# A nanobody against a cyanobacterial DUF2493 protein

The target was a DUF2493 domain-containing protein from Cyanophyceae, possibly just one domain of it, and the binder was a 122-residue nanobody. Nothing here was measured: every structure and every effect on binding is a prediction.

Target sequence: MLSIRTGMKVAIIGSRNYAKLHLVQKMVEVLPPGCILVSGGARGVDTIAEEAARSRGLTVQVFPAEWRKYGRGAGIRRNRDIIAHADVVLAFWNGMSPGTEHSIQLAKSLGKPVQVFQ

Starting nanobody: QVQLVESGGGSVQPGGSLRLSCVVSGYTFNELVIGWFRQVPGKGLEWVSGIFQPGSVTYYADSVKGRFTISQDNAKNTVYLQMNSLKPEDTAMYYCAAQRLSSTRSREYDYWGKGTQVTVSS

Predicted structure:
């Protein structure tokens, strides 16, 4: 069971086309005060999480992919930074997208607590 | 309509333990966000702990970290708050509250129980 406390760095990741975006919003709305949202700035899950966090006055740290600098490896590099930075990972995954799957496996390999929502 | 009924309050000495229960009816249990709040007379409501039913993600205020544990029993539509190492400052009326996951713009809990009193004193 994943537990979240005041001040934790919480990564929110997910499939671009994740359908239940209201769950993402609700998850962020119930985070303890002082949590730091860590996200990648992508459309869908990331954007909803960032907007909900800002509405709550939570600190938001965005790790955008630097496509110009790193080309097709930029997303993977960015995801590694997000996962390494976070205390816990919440993944909103459609069960299919490889990018979100990769991030889930990376979090597990680094011993980061991860909860997957499908 | 969502109904919440708290129980398990009482009087204990400092260092003691109590387990609060919140029985939920009138809505699908797994489609709610449920939290515990407390209020000392003359002071505002303080959020204590919560549980995000999908995935059973739990949350704690810093003031109860390491002492309180929120949990659930889906078969009984019940959320628990195990309170250990109780201190006099934990004395308060404890409320269970809920909001629907389907709510499109609520950051506030819409449904409240009547509360259960916890008193920690010598």
């Amino acid at each position: 069971m994943l537990s979240i406390r005041t001040g934790m760095k919480v990564a929110i990741i997910g499939s671009r086309n994740y359908a239940k975006l209201h769950l993402v919003q609700k998850m962020v709305e119930v985070l303890p005060p002082g949590c730091i949202l860590v996200s990648g700035g992508a459309r869908g899950v990331d954007t909803i999480a960032e907007e909900a966090a800002r509405s709550r006055g939570l600190t938001v740290q965005v790790f955008p992919a630097e496509w110009r600098k790193y080309g097709r490896g930029a997303g993977i590099r960015r995801n590694r930074d997000i996962i390494a930075h976070a205390d816990v990972v919440l993944a909103f995954w459609n069960g299919m997208s490889p990018g979100t799957e990769h991030s889930i496996q990376l979090a597990k390999s680094l011993g980061k607590p991860v909860q997957v929502f499908q | 309509q969502v109904q919440l009924v708290e129980s398990g309050g009482g009087s204990v000495q400092p260092g003691g333990s109590l387990r609060l229960s919140c029985v939920v009816s009138g809505y699908t249990f797994n489609e709610l966000v449920i939290g515990w709040f407390r209020q000392v007379p003359g002071k505002g409501l303080e959020w204590v702990s919560g549980i995000f039913q999908p995935g059973s993600v739990t949350y704690y205020a810093d003031s109860v970290k390491g002492r309180f544990t929120i949990s659930q029993d889906n078969a009984k539509n019940t959320v628990y708050l195990q309170m250990n190492s109780l201190k006099p400052e934990d004395t308060a009326m404890y409320y269970c509250a809920a909001q629907r996951l389907s709510s499109t713009r609520s950051r506030e809990y819409d449904y409240w129980g009547k509360g259960t009193q916890v008193t920690v004193s010598s």

Residues are numbered sequentially along each chain, without antibody numbering conventions.

In the starting model, the nanobody's Thr58 and Tyr60 made backbone hydrogen bonds with the target's N-terminal segment, at Leu2 and Ile4. The CDR2 side chains Phe52, Val57 and Tyr59 covered a largely hydrophobic target surface around Met27, while framework Trp47 rested on the target's Pro32 and Pro33. From CDR3, Gln99 and Leu101 reached the target helix carrying Lys26.

Each candidate was built from, and compared with, the best design up to that point, called the reference. Changed residues always belong to the nanobody.

## Tryptophan in place of Val57

Val57, in CDR2, lay against the target's Ile4, Met27 and Gln115. With tryptophan there, predicted binding got far worse. No reliable pose emerged, probably because the large indole could not fit a space that suited valine. The starting design remained the reference.

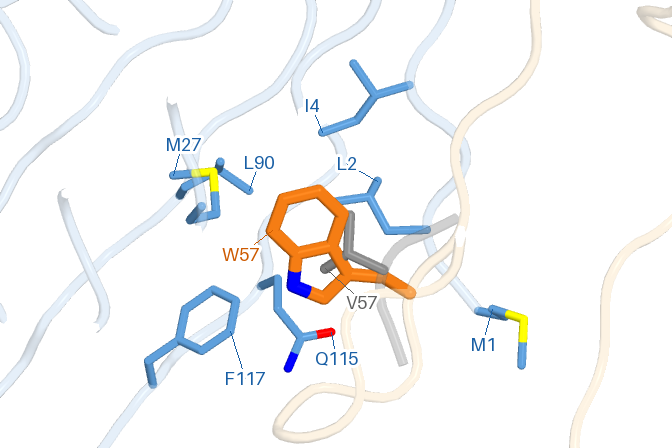
Tryptophan in place of Val57 near target Ile4, Met27 and Gln115, with the old side chain gray, the new one orange and target residues blue. Each close-up shows one of several predicted models, with close polar atoms joined by dashes; only those that persist from model to model count as bonds in the text.

## Valine in place of Leu101

Leu101, in CDR3, rested on the target's Leu23 and Lys26. For the valine variant, the predicted strength of binding grew, and it became the reference. Val101 only grazed those residues and target His22, but the backbone of the nanobody's Arg105 gained a hydrogen bond to Lys26. A shorter side chain may have let the loop settle more comfortably.

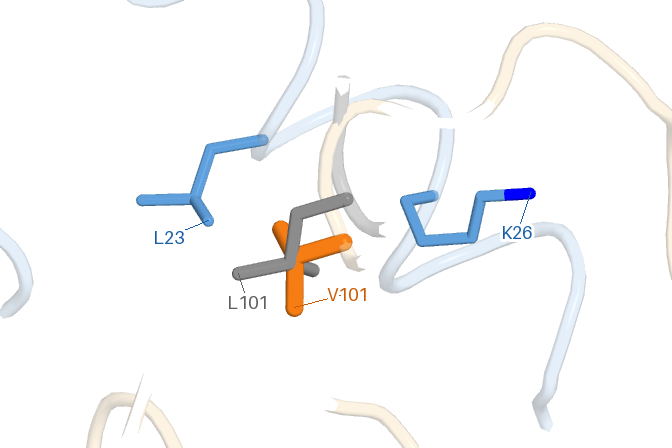
Valine in place of Leu101, beside target Leu23 and Lys26.

## Lysine in place of Phe52

Phe52, in CDR2, contacted the target's Leu23, Lys26, Met27 and Phe117. It was changed to lysine, and what followed was a severe impairment of predicted binding. The model found no dependable placement. Lysine probably brought an uncompensated charge into a greasy site, next to the target's own lysine. Phe52 was kept.

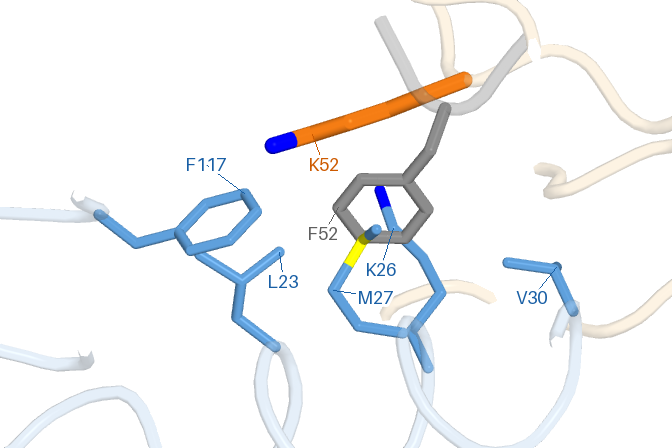
Lysine in place of Phe52, among target Leu23, Lys26, Met27 and Phe117.

## Leucine in place of Phe52, glycine in place of Val101

This candidate changed both Phe52, on that same patch, and Val101, which brushed the target's His22, Leu23 and Lys26. In the prediction it looked like a large step backward and was discarded. Its pose was too uncertain to interpret. Both changes removed hydrophobic bulk, but this candidate alone could not apportion the blame.

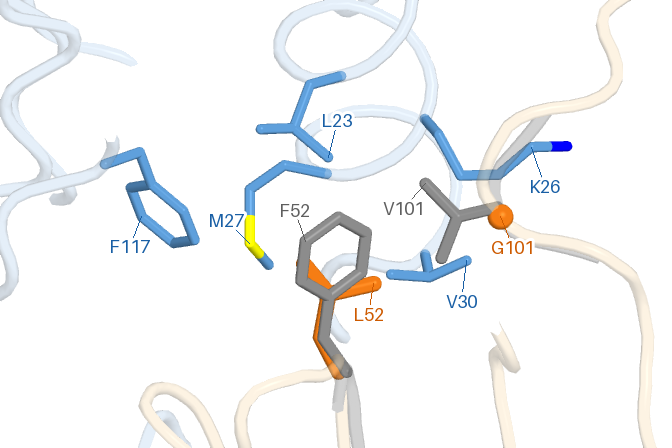
Leucine in place of Phe52 and glycine in place of Val101, laid onto the earlier pose near target Leu23, Lys26, Met27 and Phe117.

## Glutamate in place of Tyr59

Tyr59, in CDR2, sat on the target's Ile4, Met27, Val30 and Pro32. When it came to glutamate, computed binding got much worse, so tyrosine stayed. No convincing complex formed. Burying a carboxylate among nonpolar residues strips away its water without supplying a partner, a likely cause.

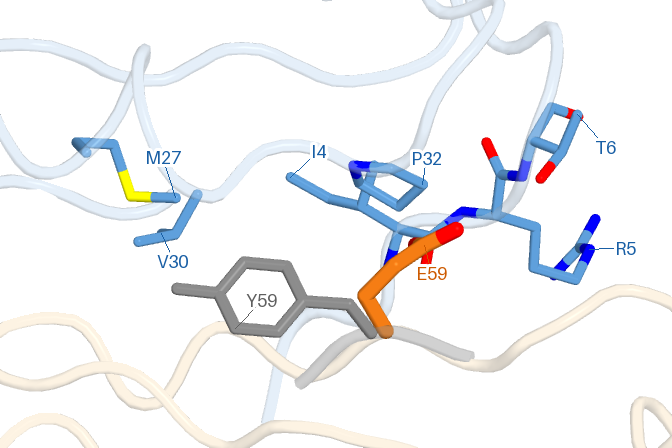
Glutamate in place of Tyr59, laid onto the earlier pose near target Ile4, Met27, Val30 and Pro32.

## Histidine in place of Phe52

Here histidine replaced the phenyl ring that contacted the target's Leu23, Lys26, Met27 and Phe117. The predicted strength of binding shrank sharply, and the change was dropped. Again the pose was unreliable. A flat ring was apparently not enough when it was smaller and more polar.

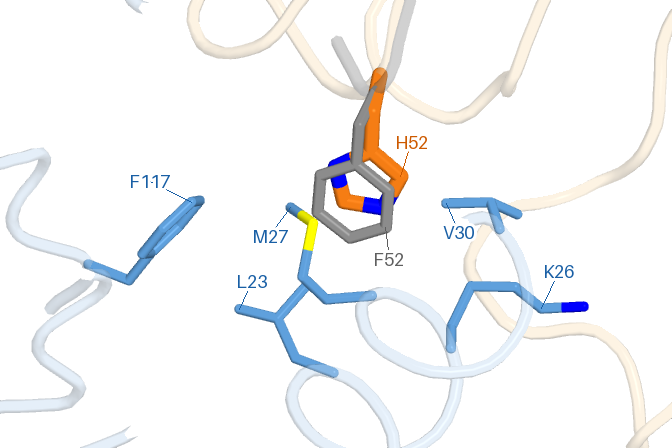
Histidine in place of Phe52, among target Leu23, Lys26, Met27 and Phe117.

## Asparagine in place of Ser106

Ser106, in CDR3, lightly touched the target's Lys26 and Glu29. Changing it to asparagine had no net effect on predicted binding, and the reference stood. Asn106 merely skimmed Glu29, suggesting that one marginal polar contact had replaced another.

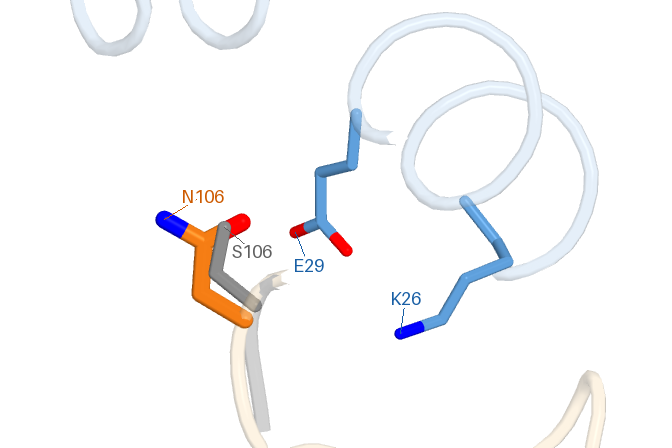
Asparagine in place of Ser106, near target Lys26 and Glu29.

## Isoleucine in place of Phe52, glycine in place of Arg107

Phe52 covered the target's Met27 patch. Arg107, in CDR3, hydrogen-bonded to the backbone of target Glu29 and lay against the like-charged target Arg56. The double mutant looked like a major step backward in the model and was rejected.

Ile52 retained Lys26 and Met27 but lost Leu23 and Phe117, and Gly107 made no lasting contact. The nanobody's Val101 gained packing on target Lys26, while Gln99 lost its packing there and Arg105 its hydrogen bond. Poorer coverage of the patch plausibly contributed, though the changes were not separated here.

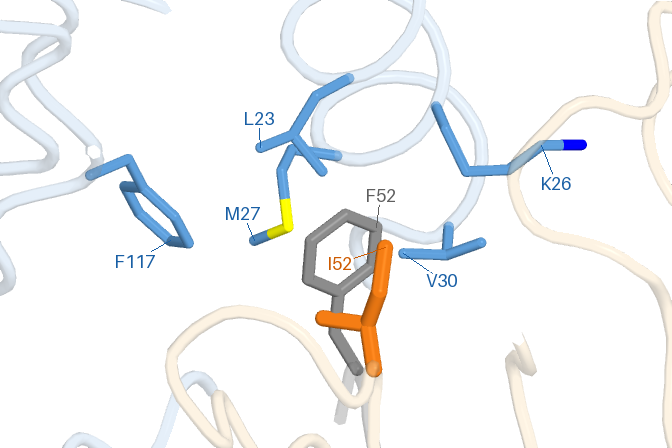
Isoleucine in place of Phe52, among target Leu23, Lys26, Met27 and Phe117.

## Methionine in place of Ser106

With methionine replacing the serine that grazed the target's Lys26 and Glu29, predicted binding stayed about where it was, as did the reference. Met106 reached target Glu29, Ser55 and Arg56, while the nanobody's Thr58 lost its hydrogen bond to target Ser3. Extra packing on this polar surface may have been worth little.

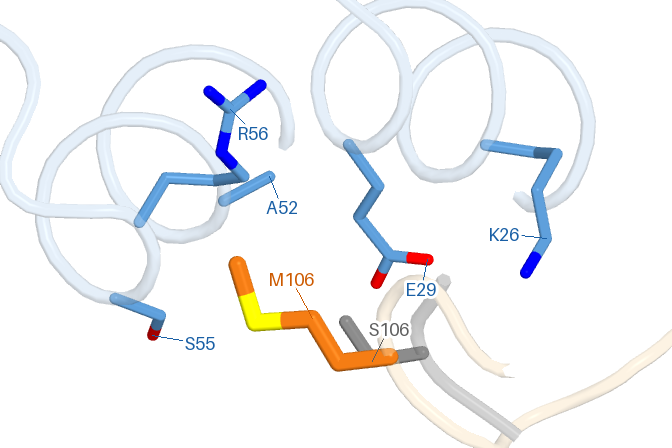
Methionine in place of Ser106, near target Glu29, Ser55 and Arg56.

## Leucine in place of Phe52

This time leucine was the only change, replacing the ring on the target's Leu23, Lys26, Met27 and Phe117. The computed strength of binding shrank, and phenylalanine was retained. Leu52 held the hydrophobic partners but lost Lys26, as did the backbone of the nanobody's Arg105. Leucine seemingly had suitable chemistry but too little breadth. The loss was milder than with Gly101 included, implying that glycine had added to the damage.

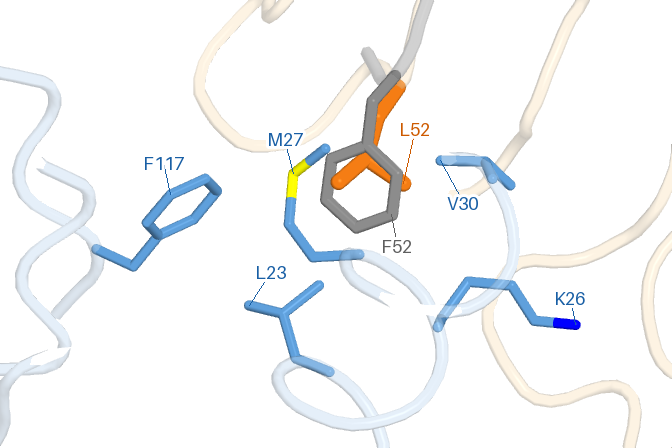
Leucine in place of Phe52, among target Leu23, Lys26, Met27 and Phe117.

## Threonine in place of Ser102, glycine in place of Ser106

Both serines were marginal CDR3 contacts, Ser102 with the target's His22 and Ser106 with its Lys26 and Glu29. They became threonine and glycine, and what followed was an enhancement of predicted binding. This candidate became the reference.

Thr102 still only brushed His22, whereas the Gly106 backbone hydrogen-bonded to Lys26 and Arg105 lost its bond there. The nanobody's Val101 gained packing on target Leu23, and Pro54 lost it. Glycine's conformational freedom may have helped, but neither change was tested alone.

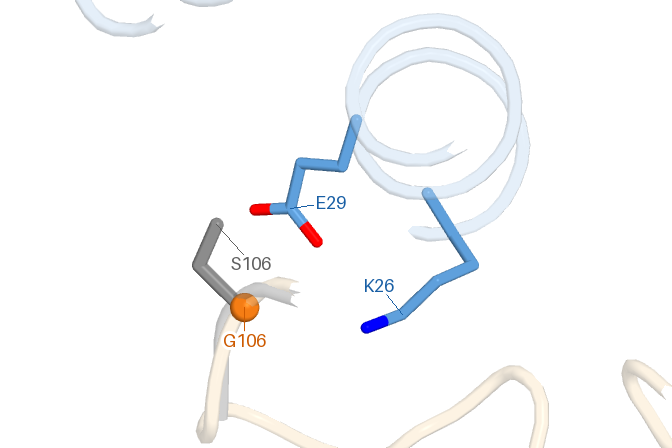
Glycine in place of Ser106, near target Lys26 and Glu29.

## Histidine in place of Thr58

Thr58, in CDR2, touched the target's Met1, paired backbones with Leu2 and Ile4, and made further hydrogen bonds to Leu2 and Ser3. The histidine mutant looked like a wash in the prediction and was not adopted. It lost those further bonds but kept Met1 and the backbone pairing, which probably mattered more. The nanobody's Tyr59 and Tyr60 also picked up target Leu31 and Ser3, respectively.

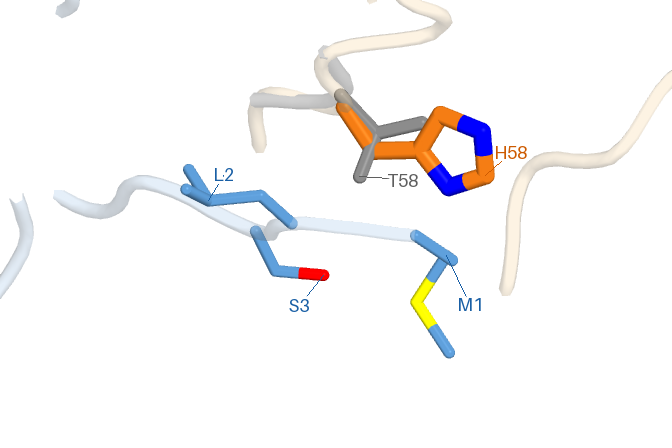
Histidine in place of Thr58, beside target Met1, Leu2 and Ser3.

## Methionine in place of Tyr59

In the current reference, Tyr59 rested on the target's Ile4, Val30 and Pro32. With methionine, predicted binding got better, making this the new reference. Met59 kept only Val30 and Pro32, and the nanobody's Phe52 lost target Leu23, so the contacts did not explain the gain. Given the glutamate result, a flexible, nonpolar side chain may simply have suited this surface.

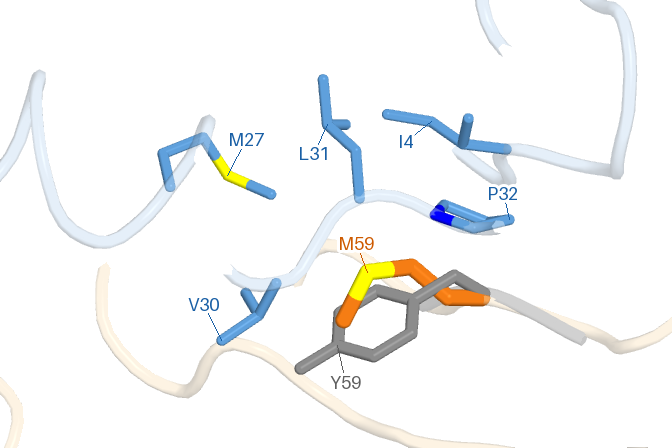
Methionine in place of Tyr59, near target Ile4, Val30 and Pro32.

## Glycine in place of Arg107

Arg107 now hydrogen-bonded to the backbone of the target's Glu29 and Leu31, still lying against target Arg56. For the glycine variant, the predicted strength of binding persisted, and the reference was unchanged. Gly107 only grazed Glu29, so relief of charge repulsion may have offset the lost bonds. Although the background differed, this pointed to Ile52 as the main problem in the earlier pair.

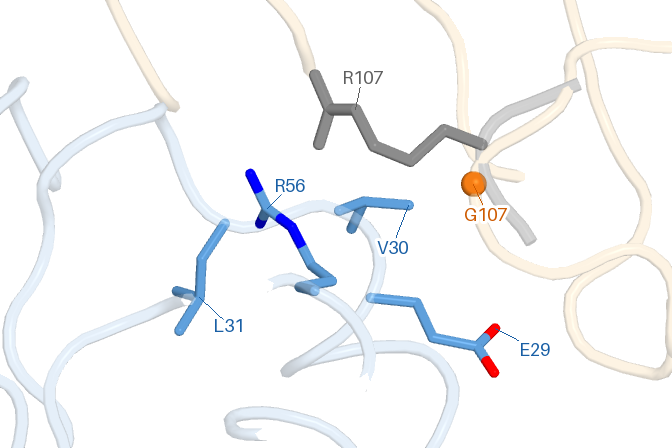
Glycine in place of Arg107, near target Glu29, Leu31 and Arg56.

## Isoleucine in place of Val57

Val57, against the target's Ile4, Met27 and Gln115, was changed to isoleucine. No net effect on modelled binding followed, and valine stayed. Ile57 additionally reached target Leu2 and Phe117, while the nanobody's Lys65 came near the like-charged target Arg5. The site apparently had room for an extra carbon, though not for tryptophan.

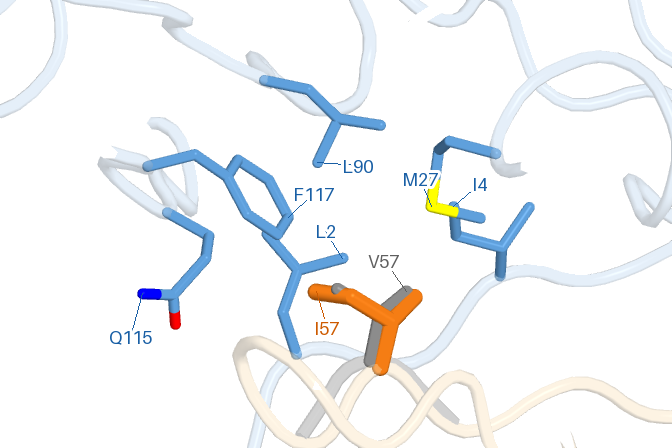
Isoleucine in place of Val57, among target Leu2, Ile4, Met27, Gln115 and Phe117.

## Valine in place of Thr58

Valine mimics the shape of Thr58, which ran along the target's Met1 to Ile4, but lacks its hydroxyl. This mutant looked about even in the prediction and was set aside. Val58 preserved the backbone pairing and lay against Met1 and Ser3, again suggesting that the hydroxyl was dispensable.

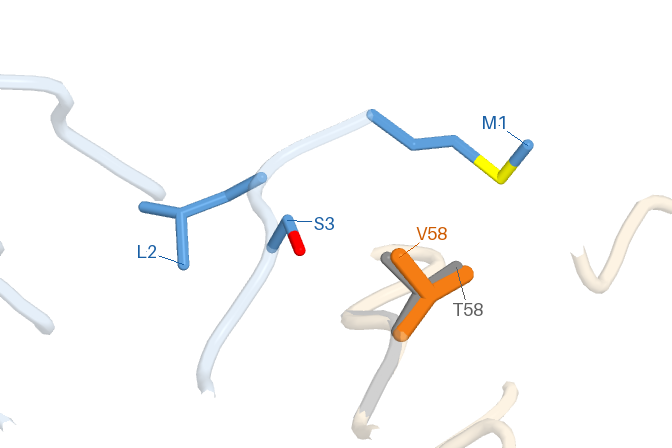
Valine in place of Thr58, beside target Met1, Leu2 and Ser3.

## Arginine in place of Ser56

Ser56, in CDR2, rested on the target's Met1. With arginine there, expected binding stayed roughly level, and serine was kept. The new side chain only skimmed target Met1 and Leu2, and the nanobody's Lys65 approached target Arg5. The position was probably exposed enough to tolerate a charge.

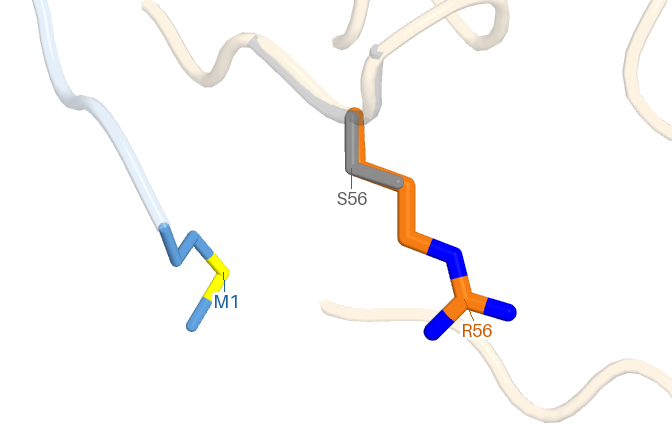
Arginine in place of Ser56, beside target Met1.

## Tyrosine in place of Pro54, proline in place of Ser56

In CDR2, Pro54 brushed the target's Leu23 and Phe117, and Ser56 contacted its Met1. For this double variant, the predicted strength of binding held steady, leaving the reference in place.

Tyr54 hydrogen-bonded to target Lys20 and lay on Leu23, while Pro56 kept Met1. The nanobody's Gly55 gained a backbone hydrogen bond to target Gln115, Val57 reached target Leu2, and Met59 reached target Met27. Why these additions brought no benefit was unclear.

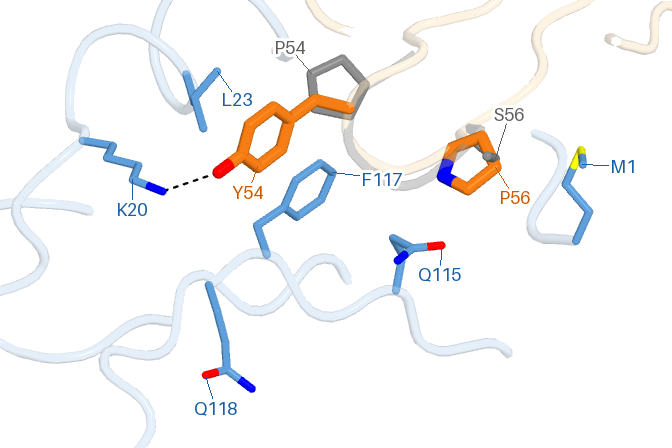
Tyrosine in place of Pro54 and proline in place of Ser56, near target Met1, Lys20, Leu23, Gln115 and Phe117.

## Alanine in place of Ser56

Ser56, beside the target's Met1, was changed to alanine. Predicted binding was essentially unaffected, and the change was not kept. Ala56 made only glancing contact with target Met1 and Leu2, consistent with an undemanding position at the rim.

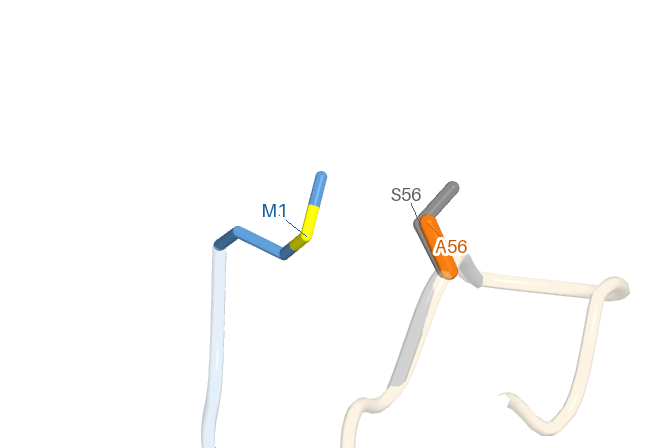
Alanine in place of Ser56, beside target Met1.

## The final design

The best design carried methionine in place of Tyr59, valine in place of Leu101, threonine in place of Ser102 and glycine in place of Ser106. It was predicted to bind far better than the starting nanobody, with a confidently modelled interface.

Final nanobody: QVQLVESGGGSVQPGGSLRLSCVVSGYTFNELVIGWFRQVPGKGLEWVSGIFQPGSVTMYADSVKGRFTISQDNAKNTVYLQMNSLKPEDTAMYYCAAQRVTSTRGREYDYWGKGTQVTVSS

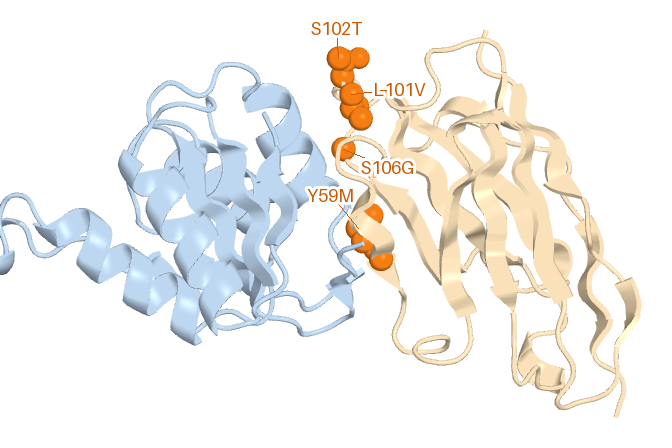
The final complex, with the target pale blue, the nanobody pale orange and side chains that differ from the start as orange spheres.

## What this target wants from a binder

The predictions favor nonpolar coverage of the target's Ile4, Met27, Val30, Pro32 and Phe117. On the nanobody, that means phenylalanine at 52, where every replacement tried fared worse, valine or isoleucine at 57, and methionine at 59. Framework Trp47 covered the target's Pro32 and Pro33, although it was never varied.

They also favor keeping the backbone pairing of nanobody positions 58 and 60 with the target's N-terminal segment. Around target Lys26, they favor a CDR3 that offers hydrogen bonds from Gln99 and the backbone of Ser103 and Gly106, with valine at 101 and with Thr102 and Gly106 taken as a pair.

The changes to avoid, according to the models, are polar or smaller residues at nanobody position 52, tryptophan at 57, glutamate at 59 and probably glycine at 101. Positions 56, 58 and 107 tolerated the substitutions made there alone, and extra contacts around the rim did not by themselves improve predicted binding.